Student: The target is an outer membrane protein beta-barrel domain-containing protein from Cytophagales, with this sequence: MKTNLFATALTLALLMGWAWAHAQVRLDLESGLVLGTNYNKVRIPNQGGTTFNLAEDLSVKPKVFYRIRLGYTIADRHTISALYAPLTVRYEGAFPQPVNYNNVVFPADRATTAYYTFNSYRLTYRYDFVRRERWRVGAGLTAKIRDANVRLVSENRDTGYDNVGFVPLLNVYAAYRPTEQWTILVEGDALGSRFGRAEDIFAGLAYQLSPAVGLKAGYRVVEGGADVDDVYNFTWINYASVGLLVNF

The binder is a nanobody, and its starting sequence is: QLQLVETGGGLVKPGGSLRLSCVVSGFSIILSILAWVRQAPGKELEWVSSINAISGRAYYEDSVKGRFTISTDNAKNTLYLQMSSLKPEDTAVYYCARGGLFWFFIFGKYDHWGQGTQVTVSS

This is the structural model for those sequences.
């Protein structure tokens, strides 16, 4: 009954200690402004719905975003990370023509609010095949859960269309350190096919304040969509990003 | 194996209430979009309501707004439709359905369906 409890606890403690000795945990807290959307094109249903572009037909409202990534690096080459990146962007205005969205007709020239939700939850594995004094380059795979919604509200009309999907992506990472404190960084996820595409790419600078704490600043693009039987939606979102990087 | 089983249909007078249940087995509903779809005699399938189990956000066809409430119980892996103020035009076979969850591509809107439960609203 008690025979293996001590051995089990000791085994777990030794495994955790070994992992600690060979691993690095990194917390990446990113925030900033959604600068706008180059386009946000929608046709739902894909057959019979009206095509409209939220970025042209309505006006995007300011949005502060946030993203949380927790990474765990083993043997200085293998990184497993998880991302929590919720986002809802609001548009306001009036459509210049009637819009059939989700089998509801929204009249032209009436006050309309649109809520575009694009929540992204990701799990990533990356392998760093270049580790040099000034360079780190890696590639990997990302599994993304996309939780998306487009909701239109006008007068007594209120309808939305949810889409939840699992999206495999290629991960890339490239970092150049011209000095010990400065890093030029490009990283993200991307994949395209005839049914759709998804891109989430950051480019910017990082500055190491201490061994444990750094800052980043840069530009992020989230772009993509799908053209399938029921849904047409393609979006390009621009972010001005700042972030806090914490190493443990 | 994946199954969706509807219960709770029956005969009710106008103005009455029923609660439909859809018990799901073979997969967890927590990452799914779930829906109720009905078919009146001699008519095509009509979407009634859907819910995103991740967010809890629900949508309703216009004729049922304010009268019907869709919900889930994730612990019981069950989808519900609470129907009130029932009208004769609500008479139909009610099906529960799951939105497809698949790699990168969206399979049609619903990839699995129950067998249906009859709701009859009549004097």
């Amino acid at each position: 009954m008690k025979t293996n409890l001590f051995a089990t606890a000791l085994t777990l403690a030794l495994l955790m200690g070994w992992a600690w000795a060979h691993a690095q945990v990194r917390l990446d807290l990113e925030s900033g402004l959604v600068l706008g959307t180059n386009y946000n094109k929608v046709r739902i249903p894909n057959q019979g719905g009206t095509t409209f572009n939220l970025a042209e037909d309505l006006s995007v409202k300011p949005k502060v975003f946030y993203r949380i990534r927790l990474g765990y690096t083993i043997a200085d080459r293998h990184t497993i990370s998880a991302l929590y990146a919720p986002l809802t962007v609001r548009y306001e205005g009036a459509f210049p023509q009637p819009v059939n969205y989700n089998n509801v007709v929204f009249p032209a020239d009436r006050a309309t609010t649109a809520y575009y939700t694009f929540n992204s939850y990701r799990l990533t594995y990356r392998y760093d095949f270049v580790r040099r004094e000034r360079w780190r380059v890696g590639a990997g795979l990302t599994a993304k859960i996309r939780d998306a919604n487009v909701r239109l509200v006008s007068e007594n009309r209120d309808t939305g269309y949810d889409n939840v999907g699992f999206v495999p992506l290629l991960n890339v990472y490239a970092a150049y350190r011209p000095t010990e404190q400065w890093t030029i960084l490009v990283e993200g996820d991307a994949l395209g096919s005839r049914f759709g595409r998804a891109e989430d790419i950051f480019a910017g600078l990082a500055y190491q304040l201490s061994p444990a704490v750094g800052l980043k600043a840069g530009y992020r693009v989230v772009e993509g969509g799908a053209d399938v039987d029921d849904v047409y939606n393609f979006t390009w979102i621009n972010y001005a990003s700042v972030g806090l990087l914490v190493n443990f | 194996q994946l199954q969706l089983v509807e219960t709770g249909g029956g005969l009710v007078k106008p103005g009455g209430s029923l609660r439909l249940s859809c018990v799901v087995s073979g997969f967890s509903i927590i990452l799914s979009i779930l829906a109720w779809v009905r078919q009146a005699p001699g008519k095509e399938l009509e979407w009634v309501s859907s819910i995103n189990a991740i967010s809890g956000r629900a949508y309703y066809e216009d004729s049922v707004k304010g009268r019907f409430t869709i919900s889930t119980d994730n612990a019981k892996n069950t989808l519900y439709l609470q129907m009130s103020s029932l009208k004769p035009e609500d008479t139909a076979v009610y099906y529960c359905a799951r939105g497809g969850l698949f790699w990168f591509f969206i399979f049609g809107k619903y990839d699995h369906w129950g067998q249906g439960t009859q709701v009859t609203v009549s004097s």

How does it sit on the target?

Tutor: It has no reliable placement, so we cannot assign it any contacts. The structures and the effects of mutations are all computed predictions, not measurements. Residues are numbered sequentially along each chain, not by an antibody scheme.

Student: If we introduce I54L in CDR2, should we expect the binder to improve?

Tutor: No, expect no meaningful change. Leucine is as large and hydrophobic as isoleucine but branches farther from the backbone. Neither version settles into a dependable pose, so there are no contacts to compare. The starting design remains the running best.

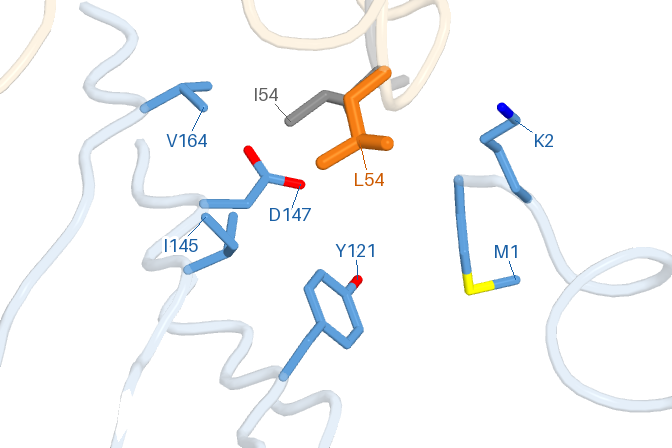
I54L, with the old side chain in gray, the new one in orange and target residues, including Ile145, Asp147 and Val164, in blue. In every panel, a dashed line is a polar contact in that particular model; only those that persist from model to model count as bonds in the text.

Student: Can W103I/F104I/I106L in CDR3 be regarded as beneficial for engaging the target?

Tutor: No, it is predicted to be detrimental. The loop loses aromatic surface, but the pose is uncertain before and after, so contacts cannot explain the decline. We keep the starting design.

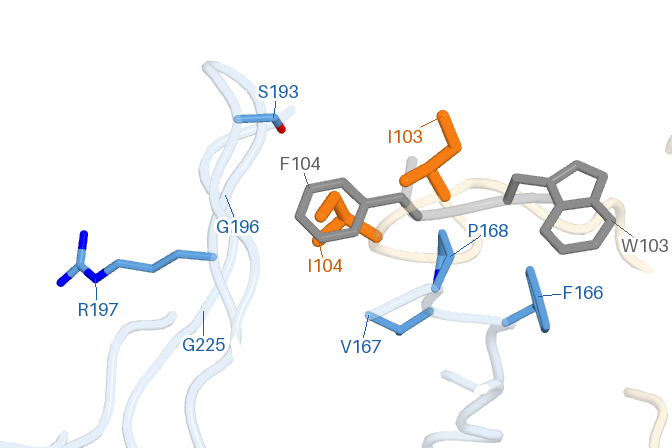
W103I and F104I, shown with target residues including Phe166, Val167 and Pro168.

Student: Does L101H/F104I/K109G, also in CDR3, weaken binding?

Tutor: Yes, it is expected to. This candidate makes binder position 101 more polar, removes a ring at 104 and drops a positive charge at 109. It also lacks a trustworthy placement, and we cannot tell which mutation matters. None is kept.

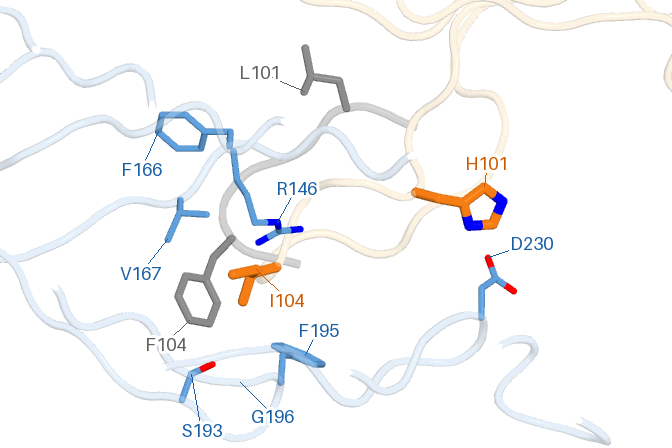
L101H and F104I, shown with target residues including Arg146, Phe166 and Phe195.

Student: Is G99K/F107P an upgrade?

Tutor: Yes, a large predicted upgrade, and the binder now takes a defined pose. In CDR3, Pro107 rests against the target's Val228 and Asp230, while Lys99 just grazes the target's Tyr161. Replacing glycine and introducing proline both restrict a backbone, so the pair may steady the loop in a useful shape, though neither can be credited alone. This candidate becomes the running best.

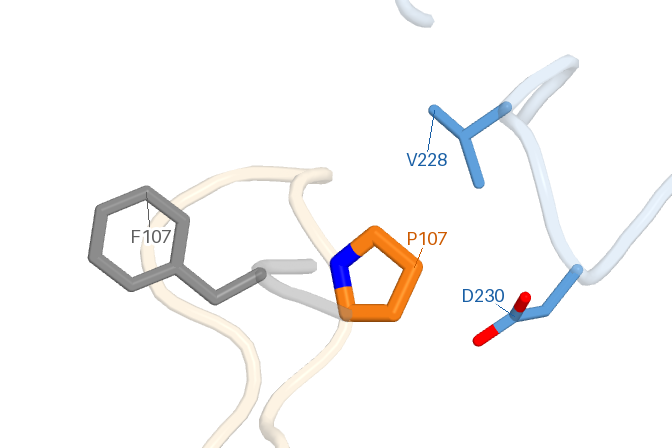
F107P, shown with target residues Val228 and Asp230.

Student: Does N52R in CDR2 weaken the interaction between binder and target?

Tutor: Yes, it greatly weakens the predicted interaction. The binder's Asn52 hydrogen-bonds to the target's Asp147 and Asp162 and lies against the latter. Arginine might seem a natural partner for those acids, yet with it the pose becomes uncertain again. Its long side chain may simply not fit, and the mutation is dropped.

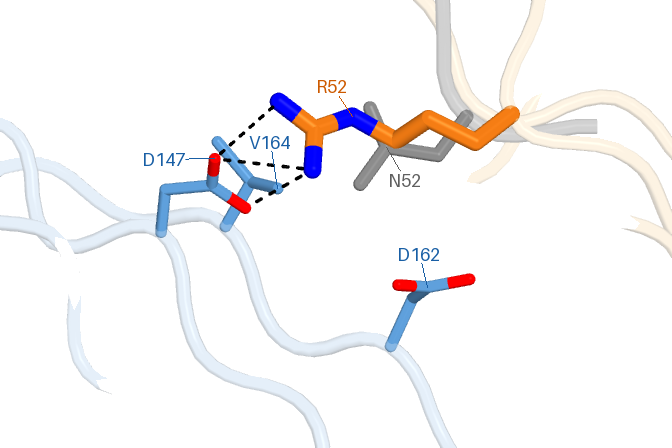
N52R, shown with target residues Asp147, Asp162 and Val164.

Student: If we introduce I54L on the present running best, should we expect an improvement?

Tutor: Yes, improvement is expected. The binder's Ile54 touches the target's Asp147 and Val164, whereas Leu54 keeps only Asp147. Elsewhere, binder Leu31 gains contact with target Val164 as binder Ile33 loses it, and binder Leu101 reaches target Phe166. The benefit may come from this repacking. A mutation that is neutral without a settled pose can apparently matter once there is one. Leu54 is carried forward.

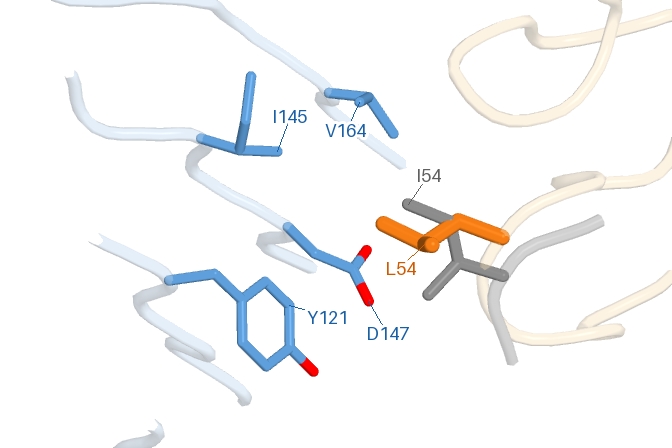
I54L, shown with target residues Tyr121, Ile145, Asp147 and Val164.

Student: Can F105I in CDR3 be regarded as beneficial?

Tutor: No, it is modelled as detrimental. The binder's Phe105 spreads across the target's Val167, Phe195, Gly196, Arg197 and Ala198, while isoleucine reaches only Phe195. A broad, flat ring probably covers this strand surface better than a short, branched side chain can. Phe105 stays.

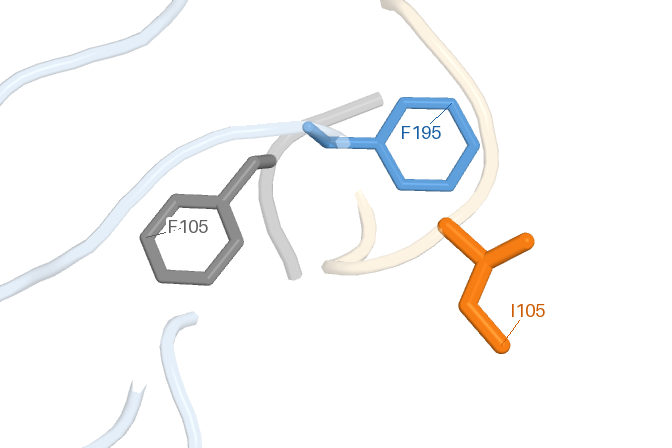
F105I, with the old binder laid onto the new pose, shown with target residue Phe195.

Student: Does N52S/G100R/F102G weaken binding?

Tutor: No, it strengthens predicted binding. In CDR2, Ser52 gives up asparagine's hydrogen bonds and only brushes the target's Asp162 and Val164. In CDR3, position 100 makes no steady contact as either glycine or arginine. Gly102 loses the ring's contact with target Asn163 but preserves the backbone-to-backbone hydrogen bonds with target Val164 and Phe166, which need no side chain.

Elsewhere, binder Phe104 gains a backbone hydrogen bond to target Arg146, and binder Leu31 leaves target Val164. The new bond may help, but the contacts do not clearly explain the gain or single out a mutation. All three pass into the running best.

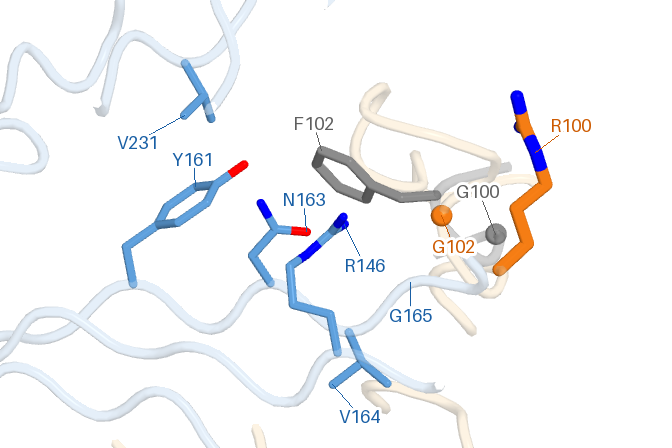
G100R and F102G, shown with target residues including Arg146, Asn163 and Val164.

Student: Is L31T/S52D an upgrade?

Tutor: No, it is a steep predicted downgrade. In CDR1, Leu31 lies against the target's Ile145, and threonine loses that hydrophobic contact, merely skimming target Val164. The binder's Asp52 also brings a negative charge close to the target's Asp147 and Asp162. Lost packing and repulsion could both contribute, and neither mutation is kept.

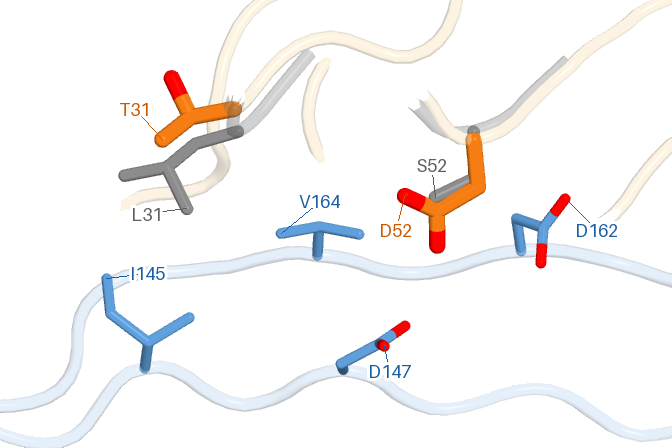
L31T/S52D, shown with target residues Ile145, Asp147, Asp162 and Val164.

Student: Does I33L/W103S/F105P weaken the interaction?

Tutor: Yes, the modelled interaction is far weaker. In CDR1, Leu33 keeps isoleucine's contact with target Asp162 but loses Val164. In CDR3, Ser103 scarcely reaches target Phe166, which tryptophan leans on, and Pro105 retains only target Phe195 from the patch that phenylalanine covers.

The pose also shifts. Binder Gly102 loses its backbone bond with target Val164, and binder Phe104 loses both its bond to target Arg146 and its contact with Pro168. The rings may help hold the loop's backbone in place, although proline could also distort it directly. The running best is unchanged.

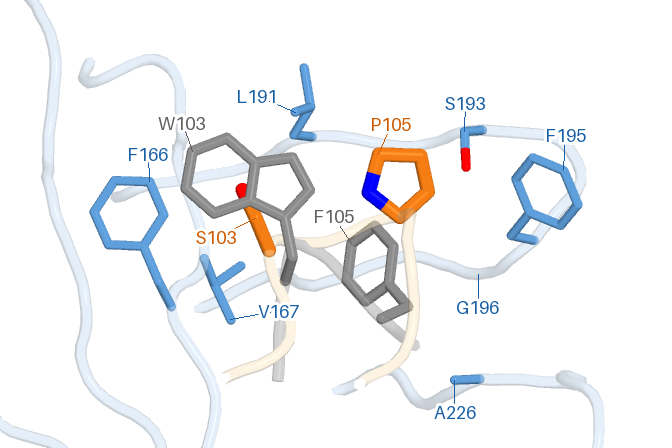
W103S and F105P, shown with target residues including Phe166, Val167 and Phe195.

Student: If we introduce L101W/F105Y/K109R, should we expect the binder to improve?

Tutor: No, expect a decline. The binder's Leu101 fits against target Val164, Gly165 and Phe166, whereas the bulkier tryptophan only grazes Val164 and Gly165. Binder Tyr105 adds a hydrogen bond to the backbone of target Leu191 but loses Val167 and Phe195. Binder position 109 hardly touches target Asp230 with either side chain. The lost packing plausibly outweighs the new bond, and this candidate is set aside.

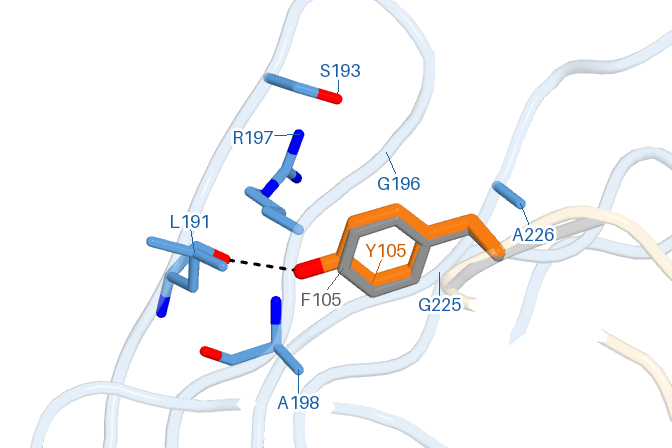
F105Y, shown with target residues including Leu191, Gly196, Arg197 and Ala198.

Student: Can L101I/F104L be regarded as beneficial for engaging the target?

Tutor: No, it is predicted to be inconsequential. The binder's Ile101 covers the same target residues as leucine. Binder Leu104 loses target Leu191 but keeps the contact with Pro168 and the backbone hydrogen bonds to Arg146 and Phe166. Nearby, binder Trp103 gains target Pro168, while binder Phe105 loses target Val167. These exchanges seem to balance, so the running best stands.

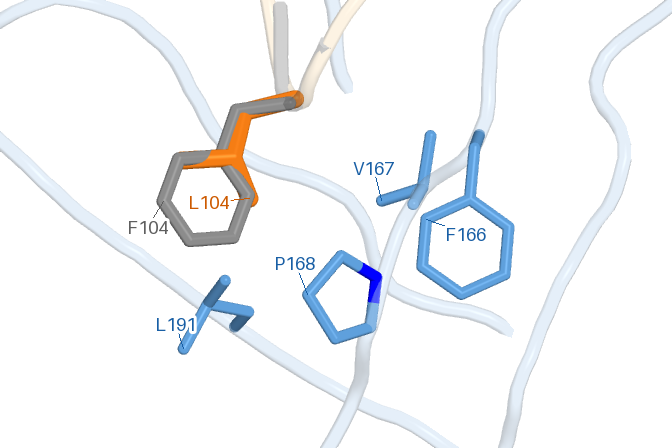
F104L, shown with target residues Phe166, Val167, Pro168 and Leu191.

Student: Does F104I on its own weaken binding?

Tutor: No, predicted binding looks unaffected. The binder's Ile104 preserves the same backbone bonds and still meets target Pro168. It lets go of target Leu191, which binder Phe105 picks up while losing target Val167. This suggests that position 104 needs no ring in this pose. With nothing gained, Phe104 stays.

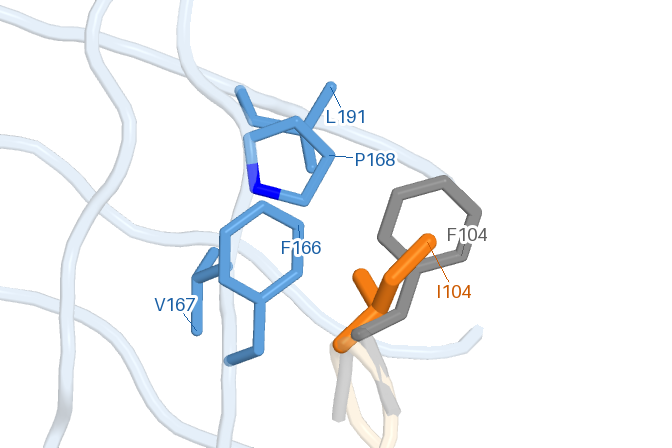
F104I, shown with target residues Phe166, Val167, Pro168 and Leu191.

Student: Is S52K an upgrade?

Tutor: No, it is a large computed downgrade. Where the binder's serine makes only glancing contact, lysine presses against target Asp147, Asp162 and Val164 and forms salt bridges with the aspartates. That looks attractive, but binder Leu54 loses target Asp147 and binder Leu101 loses target Phe166. Taken with N52R, this suggests that a long side chain here crowds the interface, despite its complementary charge. Ser52 is retained.

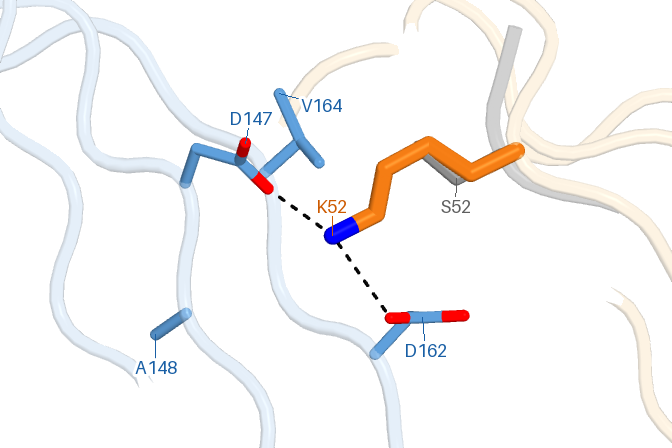
S52K, shown with target residues Asp147, Ala148, Asp162 and Val164.

Student: Does S52N/K99R/F104L weaken the interaction between binder and target?

Tutor: No, the predicted interaction is essentially unaffected. The binder's Asn52 restores hydrogen bonds to target Asp147 and Asp162. Binder Arg99 hydrogen-bonds to target Tyr161 and the backbone of Asp162, residues that lysine only brushes. Binder Leu104 keeps its backbone bonds but loses target Leu191, while binder Phe105 gains target Leu191 and Ala226. The added hydrogen bonds bring no net benefit, perhaps because polar groups must give up water to form them. The running best stays as it is.

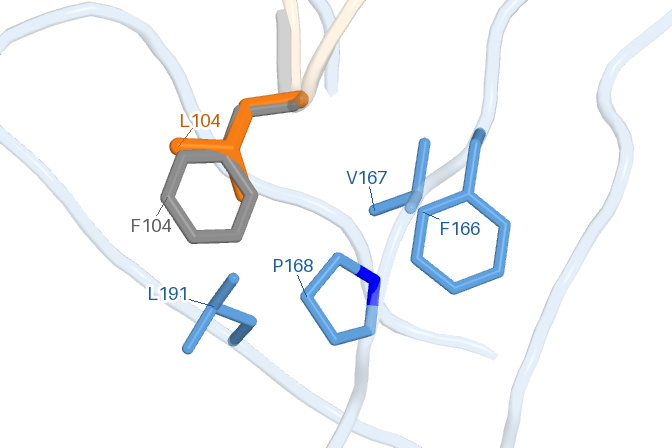
F104L, drawn with the target's Phe166, Val167, Pro168 and Leu191.

Student: Which candidate is best overall?

Tutor: The one carrying N52S/I54L/G99K/G100R/F102G/F107P. It is predicted to be far better than the starting design, with a confidently modelled interface. Its sequence is: QLQLVETGGGLVKPGGSLRLSCVVSGFSIILSILAWVRQAPGKELEWVSSISALSGRAYYEDSVKGRFTISTDNAKNTLYLQMSSLKPEDTAVYYCARKRLGWFFIPGKYDHWGQGTQVTVSS

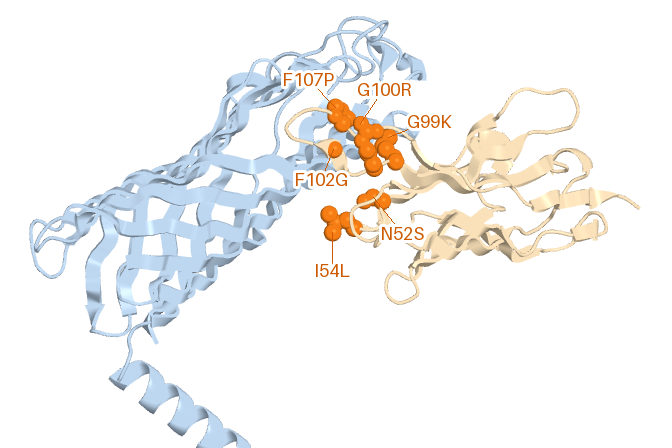
The whole final complex, with the target in pale blue, the binder in pale orange and side chains that differ from the start as orange spheres.

Student: What does this target want from a binder?

Tutor: The predictions favor a CDR3 that pairs its backbone with a target strand, through binder Gly102 and Phe104 along target Val164 and Phe166, with hydrophobic side chains around it. Leucine or isoleucine suits binder position 101, Trp103 rests on target Phe166, and binder position 104 accepts phenylalanine, leucine or isoleucine. Binder position 105 prefers phenylalanine, which covers the target from Phe195 to Ala198. Lys99 and Pro107 are worth keeping together in the binder, since the defined pose arrives with that pair.

In CDR1, Leu31 meets target Ile145, and Ile33 meets target Asp162 and Val164. In CDR2, leucine is favored at 54, and serine or asparagine at 52. Binder Arg57 supplies salt bridges to target Asp147 and Asp162, and binder Tyr59 hydrogen-bonds to target Asn149, though no candidate varies either position.

The predictions argue against long, positive side chains at binder position 52 and against isoleucine at 105. They also disfavor Thr31, Asp52, Trp101, Ser103 and proline or tyrosine at 105 in the binder, with less certainty because those appear only alongside other mutations. Overall, they favor preserving backbone pairing and hydrophobic fit over adding polar contacts at their expense.